Scientist: The target is a DNA-binding MarR family transcriptional regulator from Bacillota, possibly just one domain of it.

Target sequence: MRQFNESVGIEVRTLNNMIFRTLFAYEASRGVDEVTVMHGWIIGFIYENPSREIFQKDIEAEFSIAKSTVTGILKLMEKKGYIVRESVERDARLKKLVLTQKGRELHEGTVKNLDKLEKNIREGISDDELQLFFRLVHQMKLNLEDHNER

Starting minibinder sequence: SSSSSSESIEELLDIAERIEDVLSRPMDEENREEIRELMKEFEEVLEKSDISPDTKEFLELFIKVLEDYLDAGDIENLSFFAQFLIVFIENLQ

Predicted structure:
Amino acid sequence: MRQFNESVGIEVRTLNNMIFRTLFAYEASRGVDEVTVMHGWIIGFIYENPSREIFQKDIEAEFSIAKSTVTGILKLMEKKGYIVRESVERDARLKKLVLTQKGRELHEGTVKNLDKLEKNIREGISDDELQLFFRLVHQMKLNLEDHNER
Amino acid sequence: SSSSSSESIEELLDIAERIEDVLSRPMDEENREEIRELMKEFEEVLEKSDISPDTKEFLELFIKVLEDYLDAGDIENLSFFAQFLIVFIENLQ
């Protein structure tokens, strides 16, 4: 017999899946395929660090992904024309990752779609209700951090 | 990809959903082993599929991302990206 009539975990998972489906649909409406949507987290990382030289090891560390896996992803992104590798002056063997104009425009379009998603998901919800929602979610995260082992 | 590959896509989706189901349980060594077997099954089905080469290459890389998170014990990211994988495969149909 279940102790609770409703599950926080089920509702969060359901909402998250709906958010993903909505993002895929928004990206598709501007001609971005599903594979390209999946590049967004790495492209976004490079885009949001414009004054920093980003190397493959930085991707490995930021996302905790193995070197061989990152190598494969970066080759695919390079093949699609979103990034290039450039030598740095201090050591020609070091290759920094640089977004192409195509890569920058891809990310900028995704940001606009994320903003659209945020606006739509908030529709019909008052500011007071949103503040309560954010406070409740924050408390739930704190409860799990106290008991969660990684 | 609009005709004969739909059977392979449904099989991949079933495996991804089973991975996510195991992830919803307490994570012990038995469940970790089950996830590894499902990932291997996913790779085997994918290799034999007639899905487009670009999509196949991507899915091969994505399953490696999941393996890396499983190996690192990062169950939160593993669960997040497994859910994302399911949605990705659904959109291939």

Where is the site?

Colleague: It is mostly helical, spanning target residues R13 to H39 and F63 to L76, with a loop at S64, I65 and A66. The binder meets it mainly through helices 3 and 4. Every structure and binding effect here is predicted by computation, not measured.

Scientist: With the starting design as the reference, what does K64M+N77R do?

Colleague: Predicted binding is essentially unchanged, so neither substitution is kept. On helix 3, methionine rests against target T69 as lysine does. On helix 4, R77 adds a hydrogen bond to target S64, with no evident net benefit.

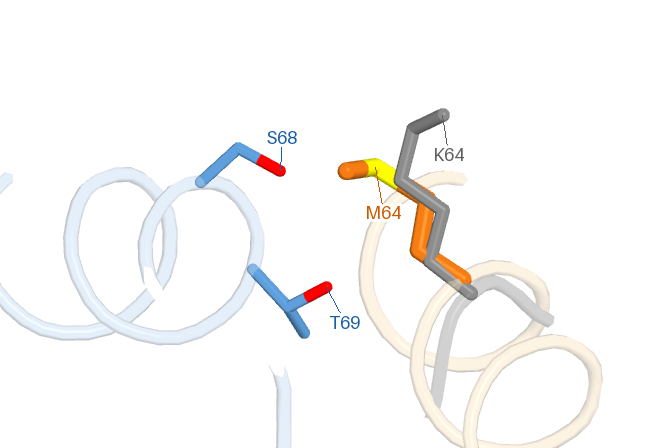
K64M near target S68 and T69, with the old side chain gray, the new one orange and target residues blue. Dashes in these pictures mark polar contacts in a single prediction; the text counts only contacts that most of the models share.

Scientist: And D68F, on helix 3?

Colleague: Predicted affinity falls sharply. Binder D68 lies against target I65 and A66, hydrogen-bonding to the A66 backbone and to T69. Phenylalanine cannot make those bonds, a likely cause, though the variant has no reliable modelled placement.

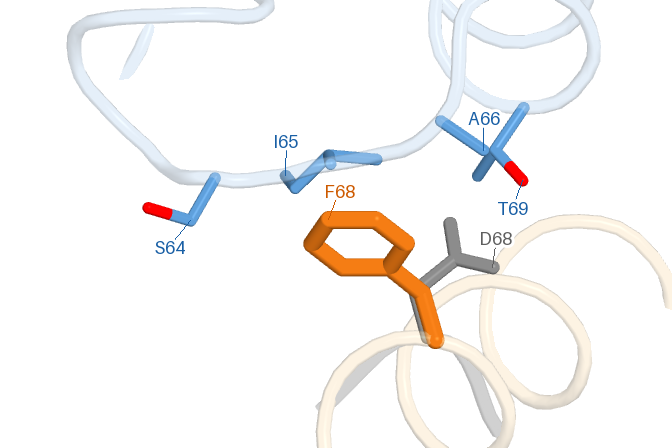
D68F laid onto the earlier design's pose, near target S64, I65, A66 and T69.

Scientist: What about E90D, on helix 4?

Colleague: It is computed to be neutral and is not adopted. The shorter acid still forms the salt bridge with target R21.

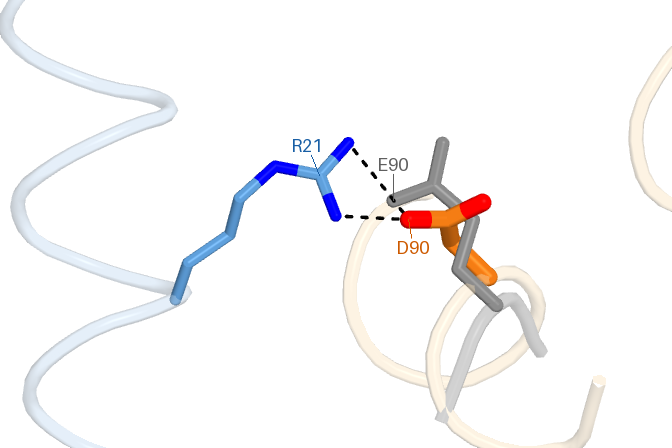
E90D beside target R21.

Scientist: How does E20V, on helix 1, fare?

Colleague: Predicted affinity holds level, and the reference stays. Valine gives up the salt bridge to target R13 and only grazes it, suggesting that this charge pair contributes little.

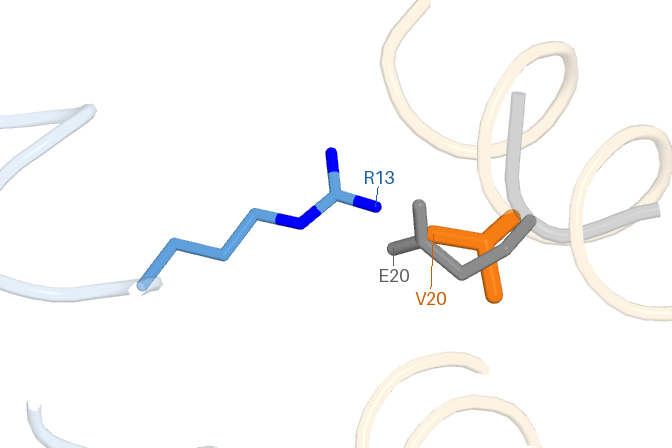
E20V beside target R13.

Scientist: And reversing the charge with E20K?

Colleague: Predicted binding hardly moves, so the reference stands. Lysine loses the R13 bridge and just brushes target N17, while binder Q83 loses its hydrogen bond to target N16. Both losses appear tolerable.

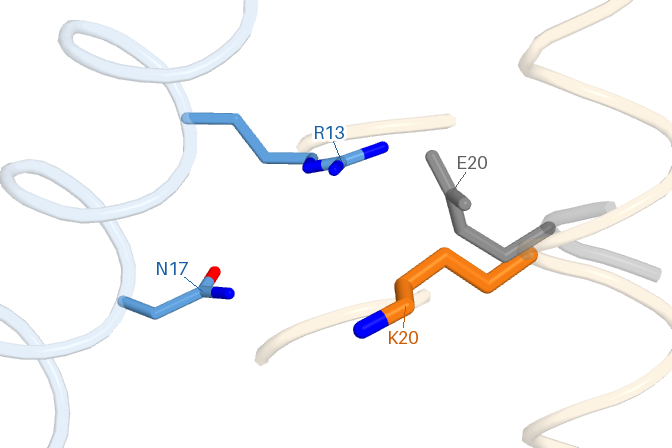
E20K near target R13 and N17.

Scientist: What happens with T55W+L61H, both on helix 3?

Colleague: The pair underperforms badly in silico. In the reference, T55 has no consistent target contact, while L61 nestles against target G72 and I73. Polar histidine may suit that nonpolar patch poorly, but the variant's placement is uncertain and the tryptophan could also be responsible.

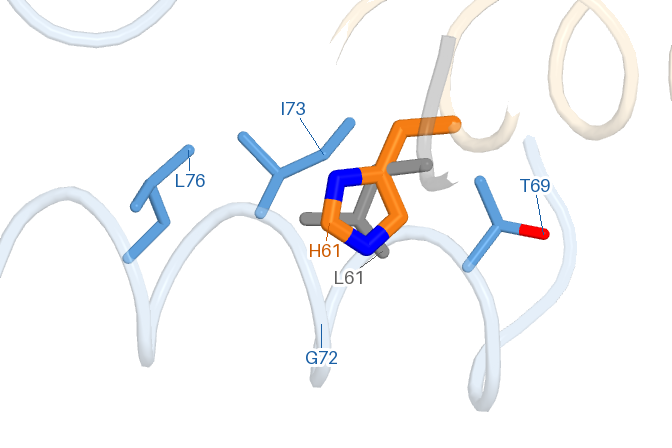
L61H near target T69, G72, I73 and L76.

Scientist: And E20L+L61F?

Colleague: It is predicted to weaken binding, with no dependable arrangement to inspect. Since binder position 20 tolerates other substitutions, suspicion falls on F61, whose ring may fit poorly against target G72 and I73.

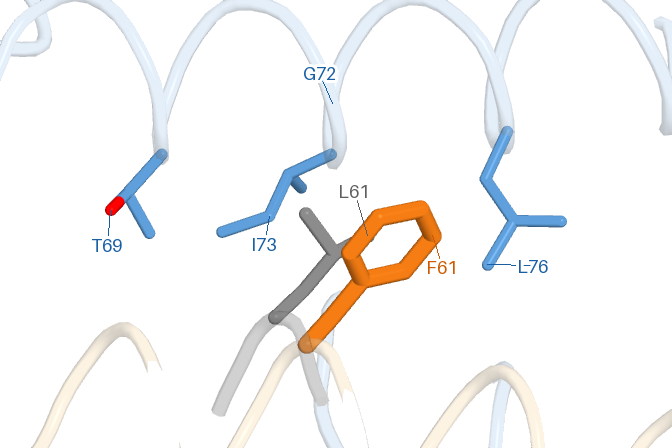
L61F near target T69, G72, I73 and L76.

Scientist: What of L61H+G73H?

Colleague: This is computed to be unfavorable, and how it sits is unclear. Binder G73 is a loop residue with no lasting target contact, though replacing glycine could strain the loop. Losing L61 is the common thread in these paired variants, but none isolates it. The reference keeps leucine.

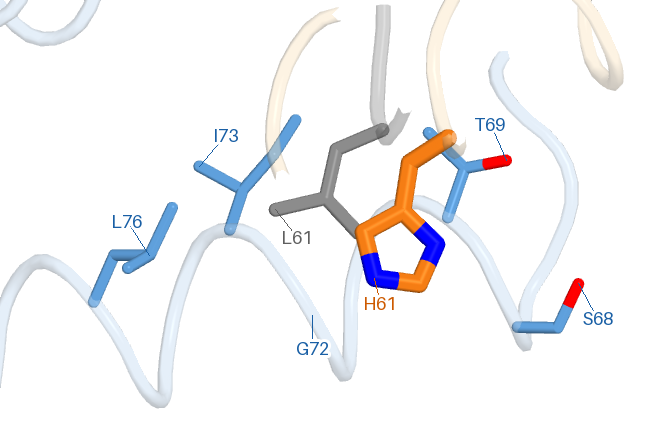
L61H near target S68, T69, G72, I73 and L76.

Scientist: How about E20D?

Colleague: Predicted affinity is about the same, so E20 stays. Aspartate preserves the salt bridge with target R13, but keeping or losing it seems to matter little.

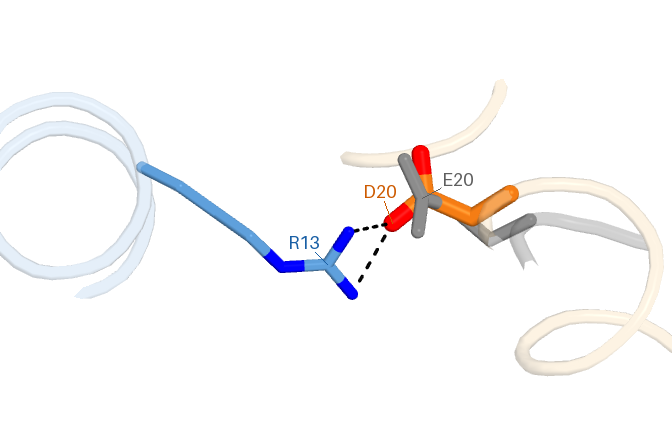
E20D beside target R13.

Scientist: What does F58L do on helix 3?

Colleague: It is predicted to strengthen binding and becomes the reference. Phenylalanine contacts target V35 and M38; leucine keeps those and also reaches E34 and H39, although binder F88 loses touch with V35. The smaller, more flexible side chain probably fits this surface more easily.

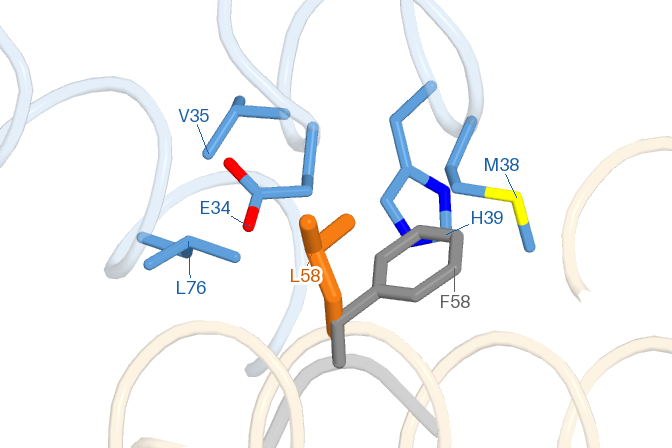
F58L near target E34, V35, M38, H39 and L76.

Scientist: And F62Y+D68N, on the same helix?

Colleague: Predicted binding is much weaker, and the variant cannot be placed with confidence. Tyrosine adds a hydroxyl where binder F62 meets the nonpolar target M38. Asparagine removes D68's charge and swaps an acceptor oxygen for a donor group, possibly upsetting the bonds to target A66 and T69. Either could be responsible.

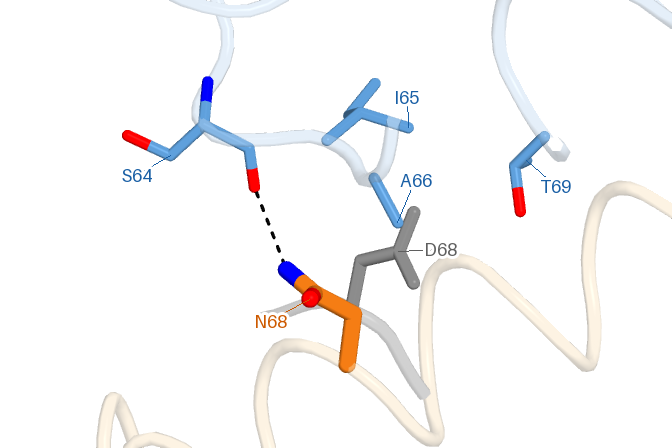
D68N near target S64, I65, A66 and T69.

Scientist: What about F81Q, on helix 4?

Colleague: Predicted affinity falls. Phenylalanine leans on target W41, whereas glutamine only skims W41 and M38. Binder F88 also loses target F24 and M38, and binder D54 loses a salt bridge to target K79. The ring seems to support the surrounding interface, and it stays.

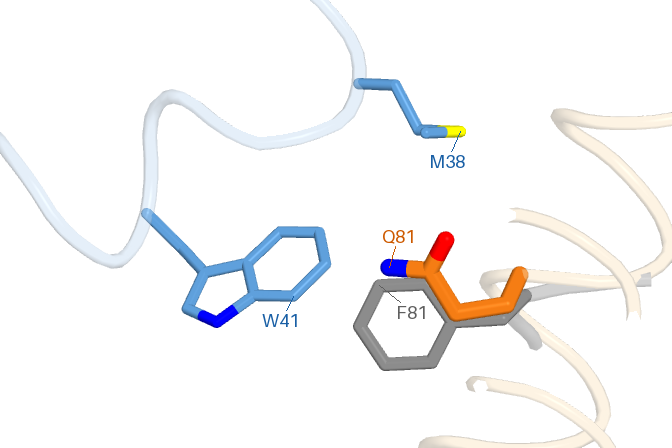
F81Q near target M38 and W41.

Scientist: And L58A?

Colleague: It outperforms the reference in silico and replaces it. Alanine gives up target E34 and M38 but keeps V35, and its backbone hydrogen-bonds to H39. Binder V65 gains contact with target I65, and binder V87 with target N17, though the D54 bridge goes. Less bulk may let the helix settle closer.

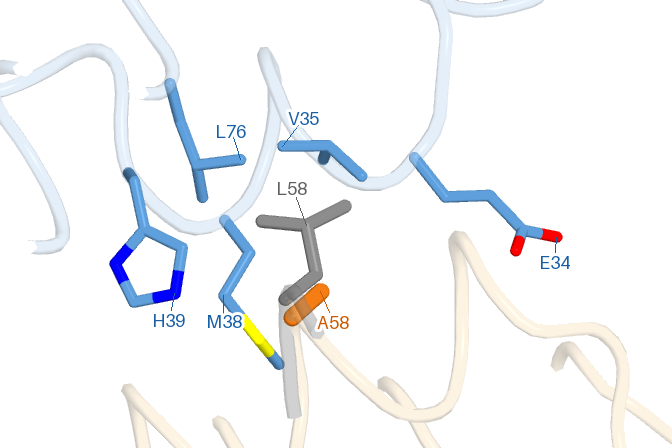
L58A near target E34, V35, M38, H39 and L76.

Scientist: How does F62A+F88W compare?

Colleague: Predicted binding is comparable, and neither is carried forward. Binder A62 keeps target M38 but loses H39, while W88 adds V35 to the F24, E34 and M38 contacts. Binder L85 gains M38, and V87 loses N17. Gains and losses may cancel.

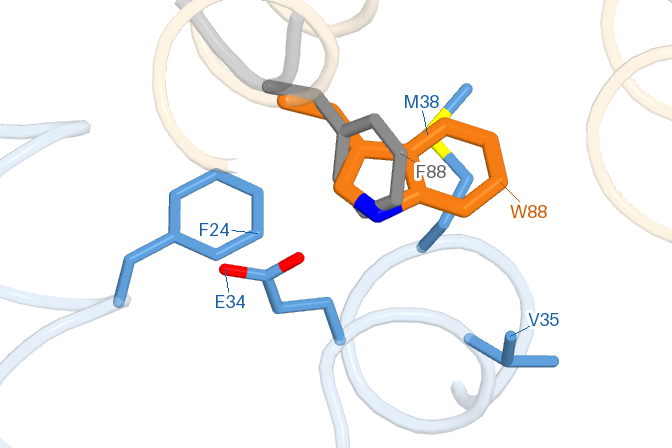
F88W near target F24, E34, V35 and M38.

Scientist: What about Y69W+L92M?

Colleague: Predicted affinity rises, and both enter the reference. Binder Y69, on helix 3, contacts only target I65 by this stage. Tryptophan also lies against S64 and restores the starting design's hydrogen bond to the F63 backbone. Position 92, on helix 4, only grazes target E34 either way, so W69 is the likelier contributor, though it is not tested alone.

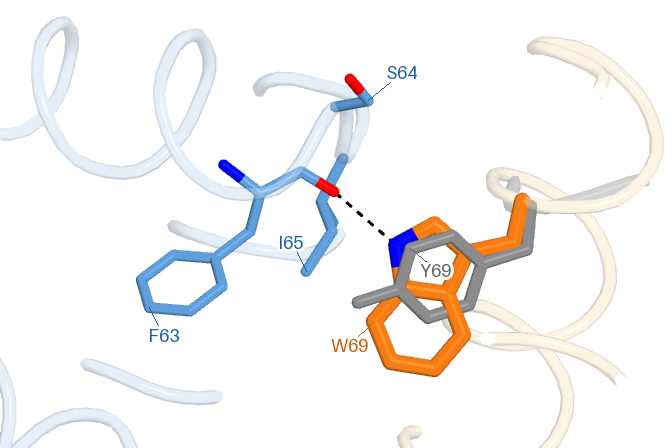
Y69W near target F63, S64 and I65.

Scientist: And K64M+N91F?

Colleague: The pair is computed to be favorable and becomes the reference. Binder M64 retains target T69. On helix 4, N91 scarcely reaches target R21 and F24, whereas phenylalanine covers F24, A25 and A28. Binder A58 also gains target M38, and F88 gains V37. Burying that nonpolar patch plausibly explains the result, especially as K64M is neutral alongside N77R.

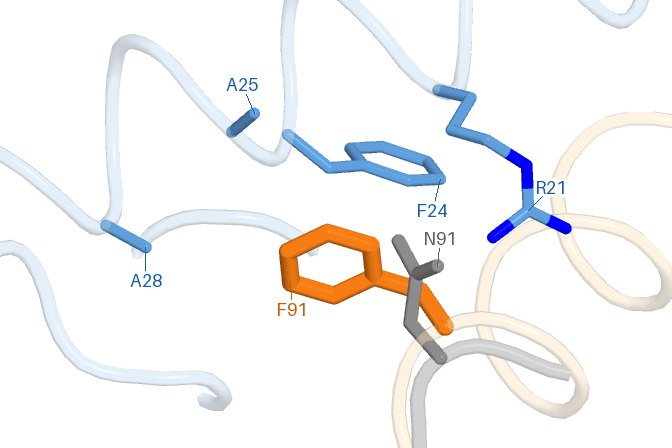
N91F near target R21, F24, A25 and A28.

Scientist: What does D54Y+F91E do?

Colleague: It underperforms in silico and is dropped. On helix 3, D54 only brushes target V35, while tyrosine rests on V35 and D33 and hydrogen-bonds to D33. E91 forms a salt bridge with target R21 but abandons F24, A25 and A28. Binder A58, W69 and F88 also lose target M38, S64 and V37, respectively. The new polar bonds probably cannot repay the lost packing, though the substitutions are not separated.

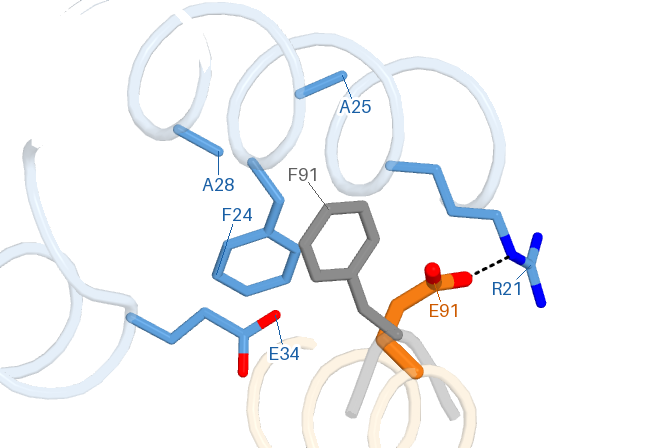
F91E near target R21, F24, A25, A28 and E34.

Scientist: Which design comes out best overall?

Colleague: The one carrying F58A+K64M+Y69W+N91F+L92M. Its predicted binding is far stronger than the starting design's, and its interface is modelled with confidence.

Final sequence: SSSSSSESIEELLDIAERIEDVLSRPMDEENREEIRELMKEFEEVLEKSDISPDTKEALELFIMVLEDWLDAGDIENLSFFAQFLIVFIEFMQ

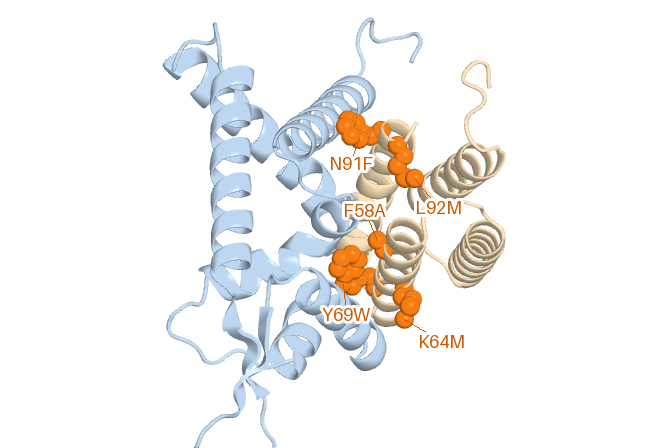
The whole final complex, with the target pale blue, the binder pale orange and side chains that differ from the start as orange spheres.

Scientist: So what does this target want from a binder?

Colleague: The predictions favor broad nonpolar coverage with a few well-placed hydrogen bonds. On binder helix 4, F80, F84, V87 and F88 cover the surface around target F20, F24 and M38, and an aromatic ring at 91 appears to extend that toward A25 and A28. Position 81 prefers phenylalanine to glutamine.

On helix 3, they favor a small residue at 58 beside target V35 and H39, and aspartate at 68 to bond with A66 and T69. On evidence from paired substitutions, they also favor leucine at 61 against G72 and I73, and tryptophan at 69 along the target loop.

The acid at binder position 20 seems dispensable, and either acid serves at 90. The predictions argue against bulk at 58, replacing D68 or L61, and trading nonpolar contact at 81 or 91 for a polar side chain.